# A nanobody against bacterial UPF0235 protein COU90_02235

The nanobody covers a mixed surface on the bacterial UPF0235 protein COU90_02235. A helix presents a tyrosine and a phenylalanine, nearby strands add a methionine and charged side chains, and loops supply a glutamate, a leucine and a tryptophan. All structures and binding effects described here are computed, not measured.

Target sequence: MKVTVRVKPNAKHPGVVEHDDKSLDVSVHASPHEGEANKELIELLADYFEVSKSSIEIVGGHASRRKVVEISLWQKR

Starting nanobody: QLQLVESGGGLVQAGGSMRLSCAASRNVDILISGWHRQAPGKQRELVALIVDNLTDYADSVKGRFTISRDNTKNTVYLQMNSLKVEDTAVYYCAARLRHGTDIYWGQGTQVTVSS

Predicted complex (target, then binder):
């Protein structure tokens, strides 16, 4: 499943919120520096969807706050 | 144990509509619900899934099929419109519970689309 994600860096309260347009707002504690924010994004989405981190792949917008993320929801086993 | 029971399958003419239902045997907190199908000689393929209000569809059914969930009835639906002969398959519902790792599958319901 592909979803559009808007990343909000430097958040006091990290979390995932679904918008009416079926996009996700993800508040991350990390600064906007690439790498740290993306790592935390993957962790928060993995927790939200209850999947492994390897099931979460940023497929677009790696350096942008607006990203496209692919999520593998049906795991083997 | 949790059981998923599909209903609503059968025979329908091409261009017709059909609604499948999948009822859970008890009140459970379902994280992800989905519909898969398997035509003779083919691998089982994902048709539609729903998690909260997020939905996704196989390209072959987009615009024709709609997945929905009624949490008060522990039931997931697949509305199938503009049916084609190629939609002929056994349809399975599937679910993954919140805080669970297992995928539960229904027994399947046959959908046959005649020309």
């Amino acid at each position: 499943m592909k979803v559009t994600v808007r990343v909000k860096p430097n958040a006091k309260h990290p979390g995932v919120v679904e918008h009416d347009d079926k996009s996700l707002d993800v508040s991350v504690h990390a600064s906007p520096h690439e790498g740290e924010a993306n790592k935390e994004l993957i962790e928060l989405l993995a927790d939200y969807f209850e999947v492994s981190k390897s099931s979460i792949e940023i497929v677009g917008g790696h350096a942008s706050r607006r990203k496209v993320v692919e999520i593998s929801l049906w795991q083997k086993r | 144990q949790l059981q998923l029971v599909e209903s609503g399958g059968g025979l329908v003419q091409a261009g017709g509509s059909m609604r499948l239902s999948c009822a859970a045997s008890r009140n459970v907190d379902i994280l992800i619900s989905g519909w898969h199908r398997q035509a003779p000689g083919k691998q089982r393929e994902l048709v539609a899934l729903i998690v909260d209000n997020l939905t996704d569809y196989a390209d072959s059914v987009k615009g024709r099929f709609t997945i929905s969930r009624d949490n008060t009835k522990n039931t997931v639906y697949l509305q199938m419109n503009s049916l084609k002969v190629e939609d002929t398959a056994v349809y399975y519902c599937a679910a993954r519970l919140r805080h669970g790792t297992d995928i539960y599958w229904g027994q399947g319901t046959q959908v046959t689309v005649s020309s």

Numbering is sequential along each chain, not by an antibody scheme. Each trial modifies the current lead, the best design so far, and is compared with it.

## CDR2 against the strands and helix

Trial 1 makes L54W in the second complementarity-determining region (CDR2), where binder Leu54 nestles against target Met1, Glu18, Lys22 and Phe49. Predicted binding is much weaker. The complex cannot be modelled reliably, but tryptophan may be too bulky here.

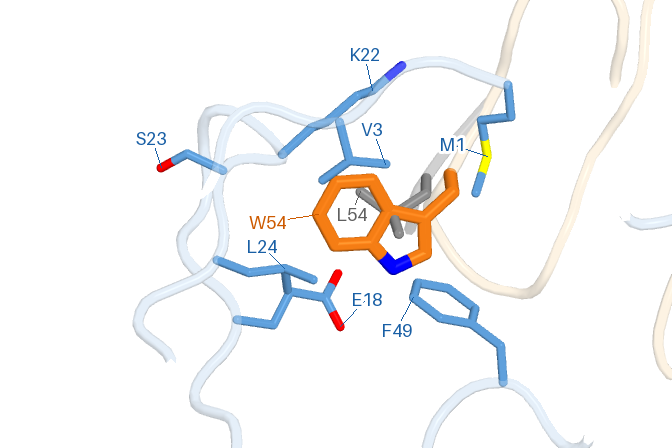
L54W near target Met1, Glu18, Lys22 and Phe49, with the old side chain gray, the new one orange and target residues blue. The close-ups each come from a single predicted structure, whose polar contacts are dashed; the text goes by what most predictions agree on, which may be fewer bonds.

Trial 2, V51W, replaces a binder valine that rests on target Phe49. The result is weaker predicted binding. No dependable pose emerges, so a poor fit of the large ring is only a guess.

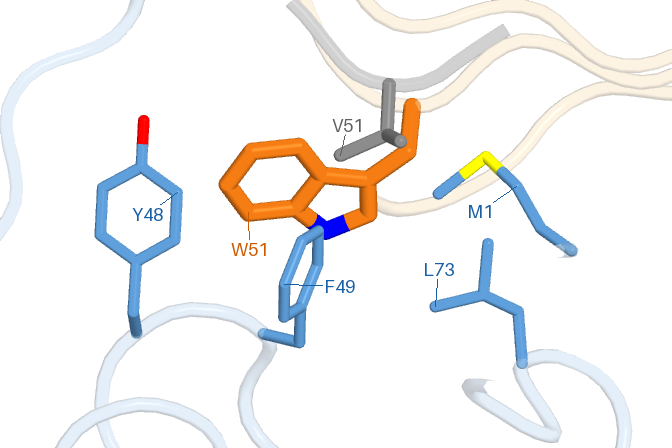
V51W beside target Met1, Tyr48, Phe49 and Leu73.

In trial 3, N53K changes a binder asparagine that only grazes target Glu18 and Lys22. Predicted binding is essentially unchanged, and the substitution is set aside. Lysine forms a salt bridge with target Asp20, and its backbone hydrogen-bonds to Glu18. Competition from water may leave these contacts worth little.

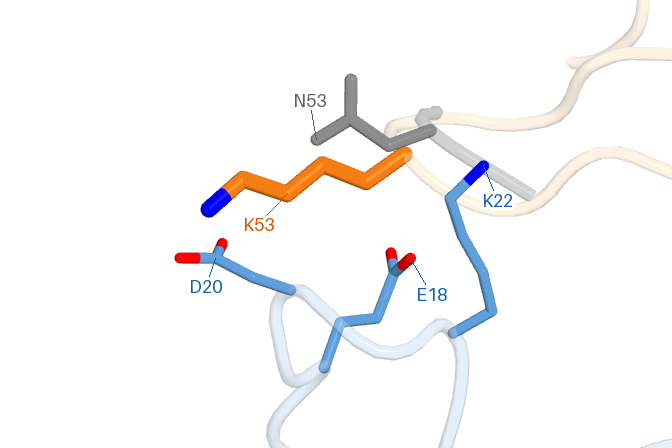
N53K with target Glu18, Asp20 and Lys22.

Trial 4, L54H + R96G, alters both binder Leu54 and CDR3's Arg96, which hydrogen-bonds to the backbone of target Phe49, Glu50 and Leu73. Binding is predicted to be much weaker, and the pose is uncertain. Lost nonpolar packing, lost hydrogen bonds or a more flexible loop could each contribute.

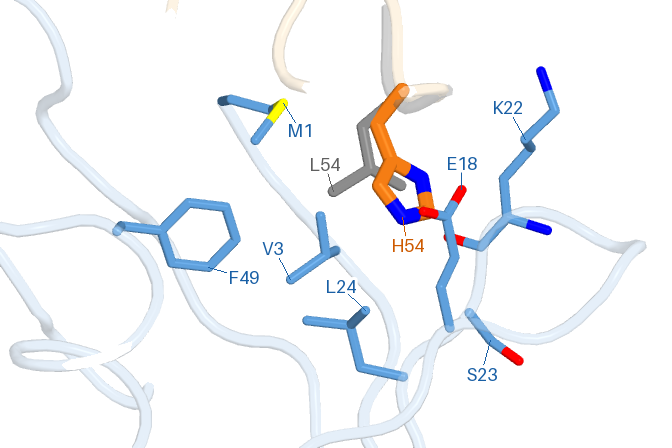
L54H, with the variant overlaid on the earlier pose, near target Met1, Glu18, Lys22 and Phe49.

Trial 5 uses L54D to put a carboxylate where the binder's leucine meets target Met1, Glu18, Lys22 and Phe49. Predicted binding weakens sharply. There is no trustworthy structure, but a negative charge probably sits badly among nonpolar groups and beside a glutamate.

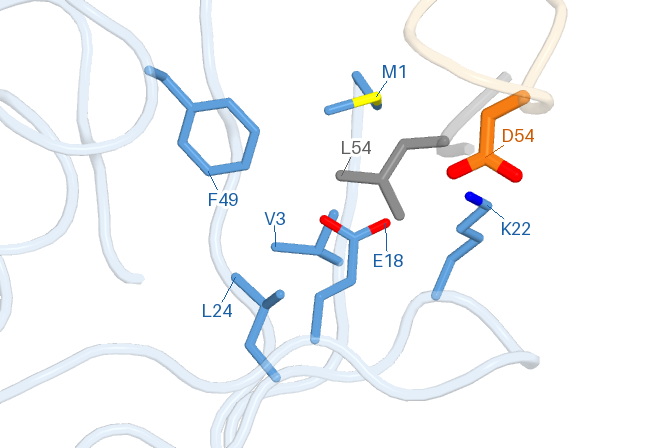
L54D among target Met1, Glu18, Lys22 and Phe49.

Trial 6, L54F, offers the same target residues an aromatic ring. Predicted binding is weaker. Phenylalanine touches target Glu18, Lys22 and Leu24 but leaves Met1 and Phe49, while binder Leu46 loses target Trp74. Shape therefore seems to matter as well as hydrophobicity.

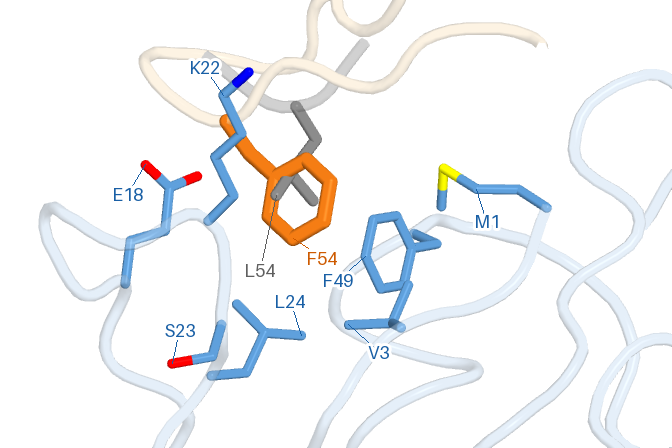
L54F with target Met1, Glu18, Lys22, Leu24 and Phe49.

Trial 7 combines N53L + H99G. Binder Asn53 brushes target Glu18 and Lys22, and binder His99 hydrogen-bonds to target Glu50 through both side chain and backbone. Predicted binding stays about level, so the starting design remains the current lead. Leu53 gains packing and a backbone hydrogen bond with Glu18, and Gly99 keeps the backbone bond to Glu50. The substitutions may each be neutral or may cancel.

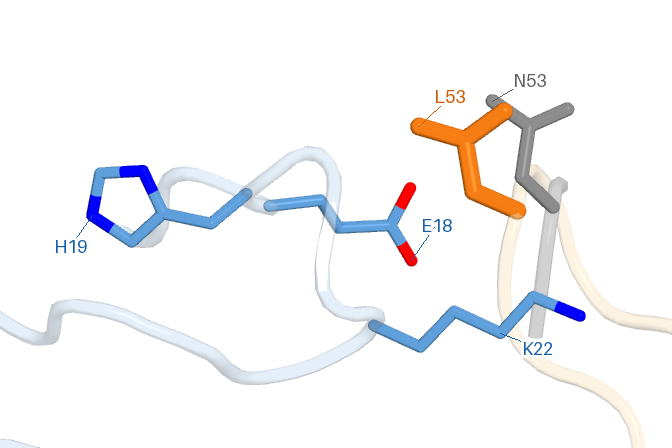
N53L beside target Glu18, His19 and Lys22.

## CDR3 against the target's loops

Trial 8, R96T, removes the binder arginine that reaches the backbone of target Phe49, Glu50 and Leu73. Predicted binding is stronger, and this variant becomes the current lead. Thr96 hydrogen-bonds to target Trp74, and binder Asp56 gains a hydrogen bond to the backbone of target Met1. Arginine's broad tip may have kept the interface from settling, despite its bonds.

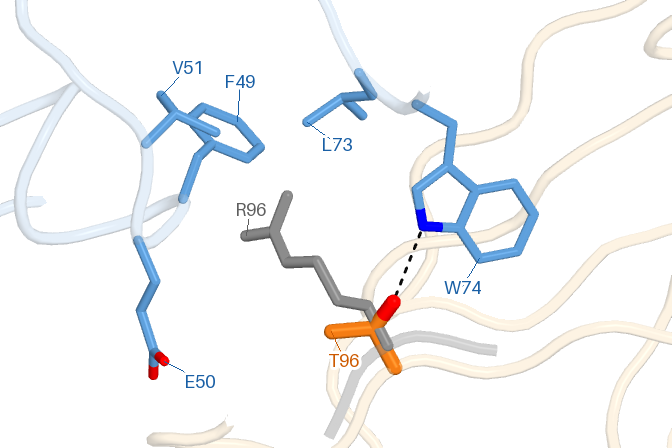
R96T with target Phe49, Glu50, Leu73 and Trp74.

In trial 9, T96K exchanges that threonine, bonded to target Trp74, for lysine. The variant has stronger predicted binding and is carried forward. Lys96 forms a salt bridge with target Glu50, and binder His99 gains a hydrogen bond to the same residue, although binder Ile32 loses target Leu73. A slender, positively charged side chain plausibly suits this acidic spot.

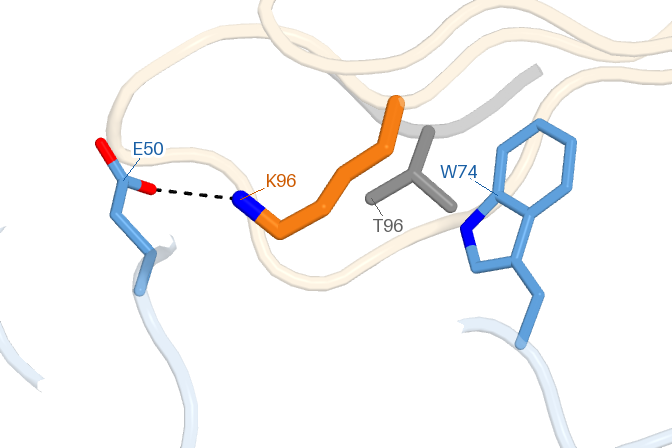
T96K beside target Glu50 and Trp74.

Trial 10, K96R + H99G, changes two binder side chains that engage target Glu50. Predicted binding comes out weaker. Arg96 bonds to the backbone of target Glu50 and Leu73 instead of forming the salt bridge, and Gly99 retains only its backbone bond. Binder Ile32 regains target Leu73, but binder Asp56 loses its bond to target Met1. The previous two trials make arginine the likelier cause, though this pair cannot settle that.

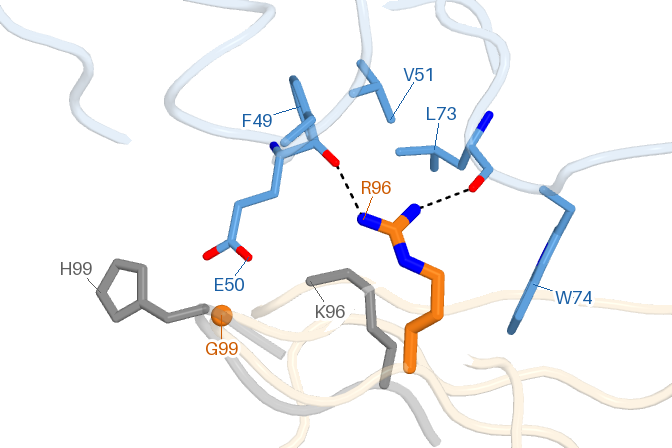
K96R + H99G with target Phe49, Glu50, Leu73 and Trp74.

## Around target Met1 and Trp74

Trial 11 introduces D56Y where binder Asp56 lies against target Met1 and hydrogen-bonds to its backbone. Much weaker binding is predicted. Tyrosine keeps the packing but loses the bond, and a new contact between binder Leu49 and target Trp74 does not compensate. A compact carboxylate probably complements the start of the target chain better.

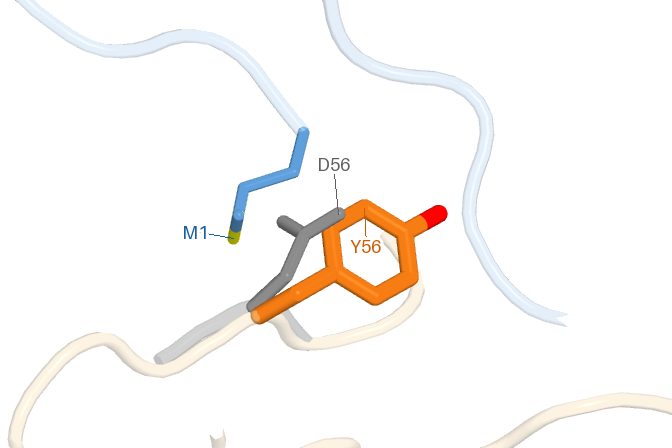
D56Y next to target Met1.

Trial 12, S33Y, enlarges a CDR1 serine that just reaches target Trp74. Predicted binding hardly moves, and serine stays. Tyrosine makes equally marginal contact, so its extra surface apparently goes unused.

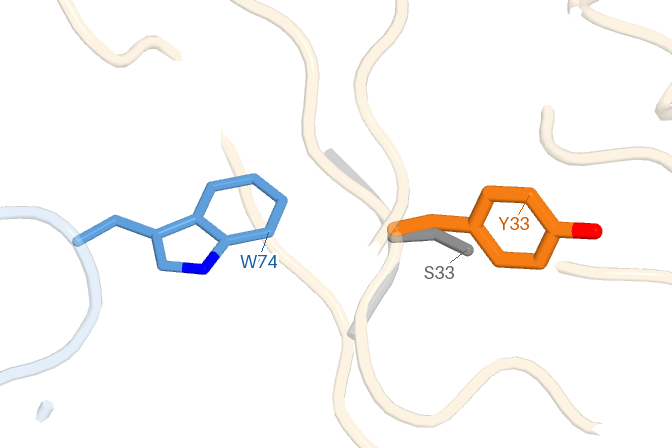
S33Y next to target Trp74.

## CDR2 around target Tyr48 and Phe49

Trial 13 pairs D52Y + G100Q. Binder Asp52 hydrogen-bonds to target Tyr48 but sits near the similarly charged Glu18, while binder Gly100 skims target Glu50. Predicted binding strengthens, and both substitutions enter the current lead.

Tyr52 lies against target Tyr48 and Phe49 and hydrogen-bonds to the Tyr48 backbone, whereas Gln100 remains peripheral. Binder Val51 gains target Met1, binder Arg98 gains a salt bridge with Glu50, and binder Leu54 loses target Leu24. Aromatic packing and relief of charge repulsion are plausible reasons, but neither substitution is tested alone.

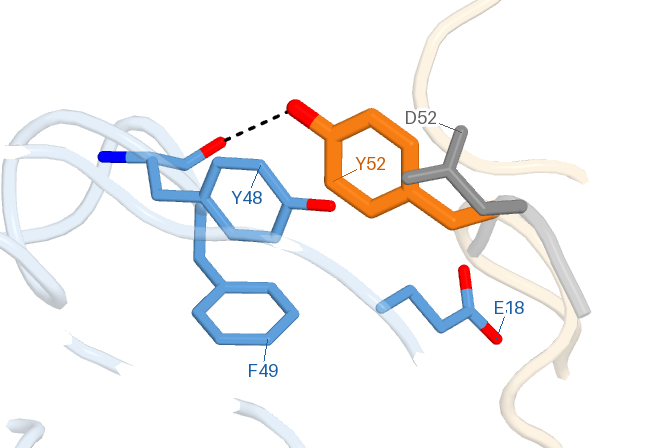
D52Y with target Glu18, Tyr48 and Phe49.

Trial 14, Y52G + N53L, takes the binder's ring away from target Tyr48 and Phe49 and replaces the asparagine now touching target Glu18. The pair gives weaker predicted binding. Gly52 scarcely reaches Glu18, and Leu53 keeps only the backbone bond to it. The contacts just gained by binder Val51 and Arg98 disappear, though binder Leu54 and Thr55 pick up target Val3 and Lys22, respectively. Since N53L appears tolerated in trial 7, the missing ring is the likelier cause.

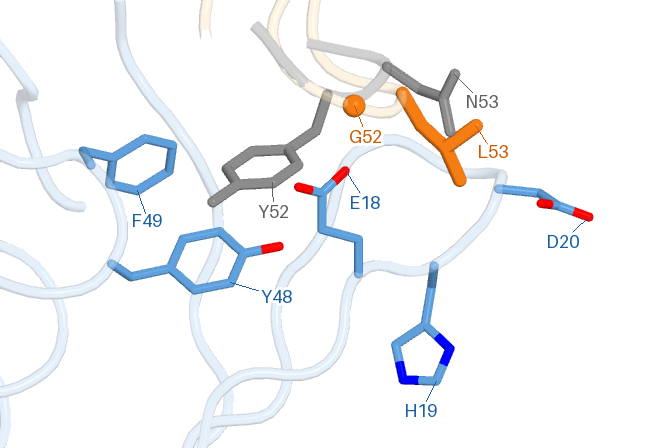
Y52G + N53L near target Glu18, Asp20, Tyr48 and Phe49.

Trial 15 makes L54V + L97K. Binder Leu54 contacts target Met1, Lys22 and Phe49, while binder Leu97 only brushes target Glu50. Predicted binding is far weaker. Val54 touches target Met1 and Val3 but loses Lys22 and Phe49, Lys97 stays marginal, and binder Asn53 adds a hydrogen bond to target Glu18. Valine may be too short to span the patch, although L97K could share responsibility.

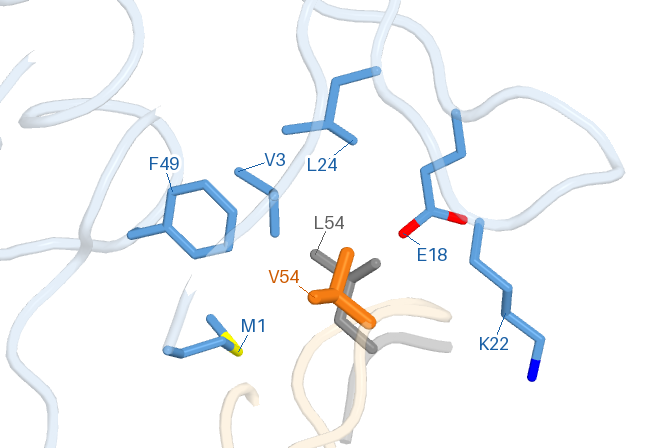
L54V among target Met1, Val3, Lys22 and Phe49.

Trial 16, V51L, lengthens the binder valine that touches target Met1 and Phe49. This leaves predicted binding much weaker. Leucine keeps Phe49 but trades Met1 for target Leu73, while binder Tyr52 and Asn53 lose their packing against target Phe49 and Glu18, respectively. Valine's compact, branched shape may help seat the loop. Size alone cannot explain why leucine costs more here than tryptophan does in the starting design.

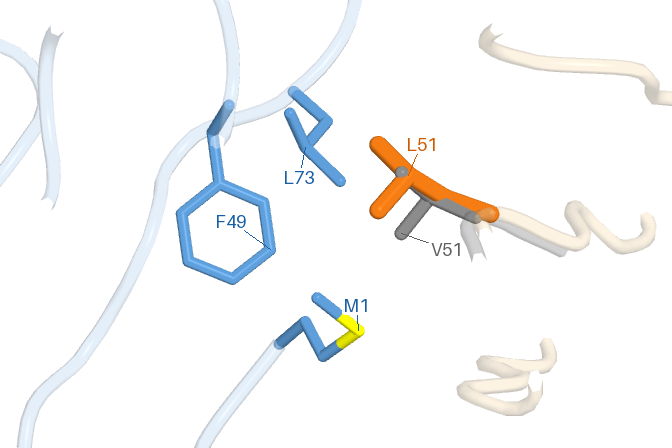
V51L with target Met1, Phe49 and Leu73.

## The whole interface

The best design comes from trial 13. It carries D52Y + R96K + G100Q relative to the start, with much stronger predicted binding and a confidently modelled interface.

Final nanobody: QLQLVESGGGLVQAGGSMRLSCAASRNVDILISGWHRQAPGKQRELVALIVYNLTDYADSVKGRFTISRDNTKNTVYLQMNSLKVEDTAVYYCAAKLRHQTDIYWGQGTQVTVSS

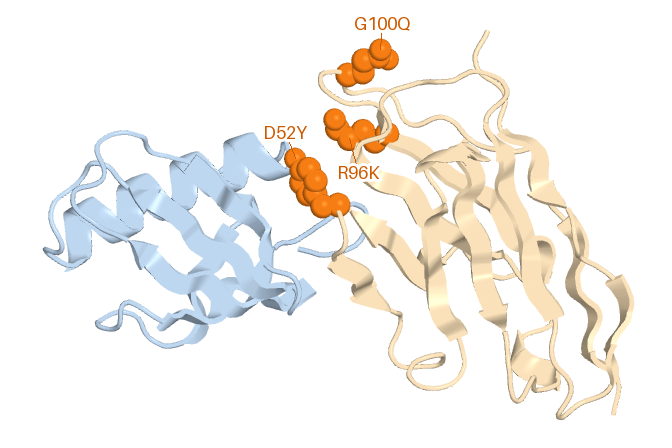
The final complex, with the target pale blue, the binder pale orange and side chains that differ from the start as orange spheres.

Around target Met1, Tyr48 and Phe49, the predictions favor a closely fitted CDR2: compact Val51, aromatic Tyr52, medium-sized aliphatic Leu54 and hydrogen-bonding Asp56. At target Glu50, they favor lysine over threonine or arginine at binder position 96, alongside Arg98 and His99. Target Trp74 is covered by binder Ile32, His36, Leu46, Ala94 and Ile103, whose preferences remain untested.

Binder positions 33 and 53 appear tolerant but offer little gain. The predictions argue against enlarging binder Val51, placing a ring, a charge or probably a shorter side chain at position 54, stripping the ring from position 52, or exchanging Asp56 for tyrosine.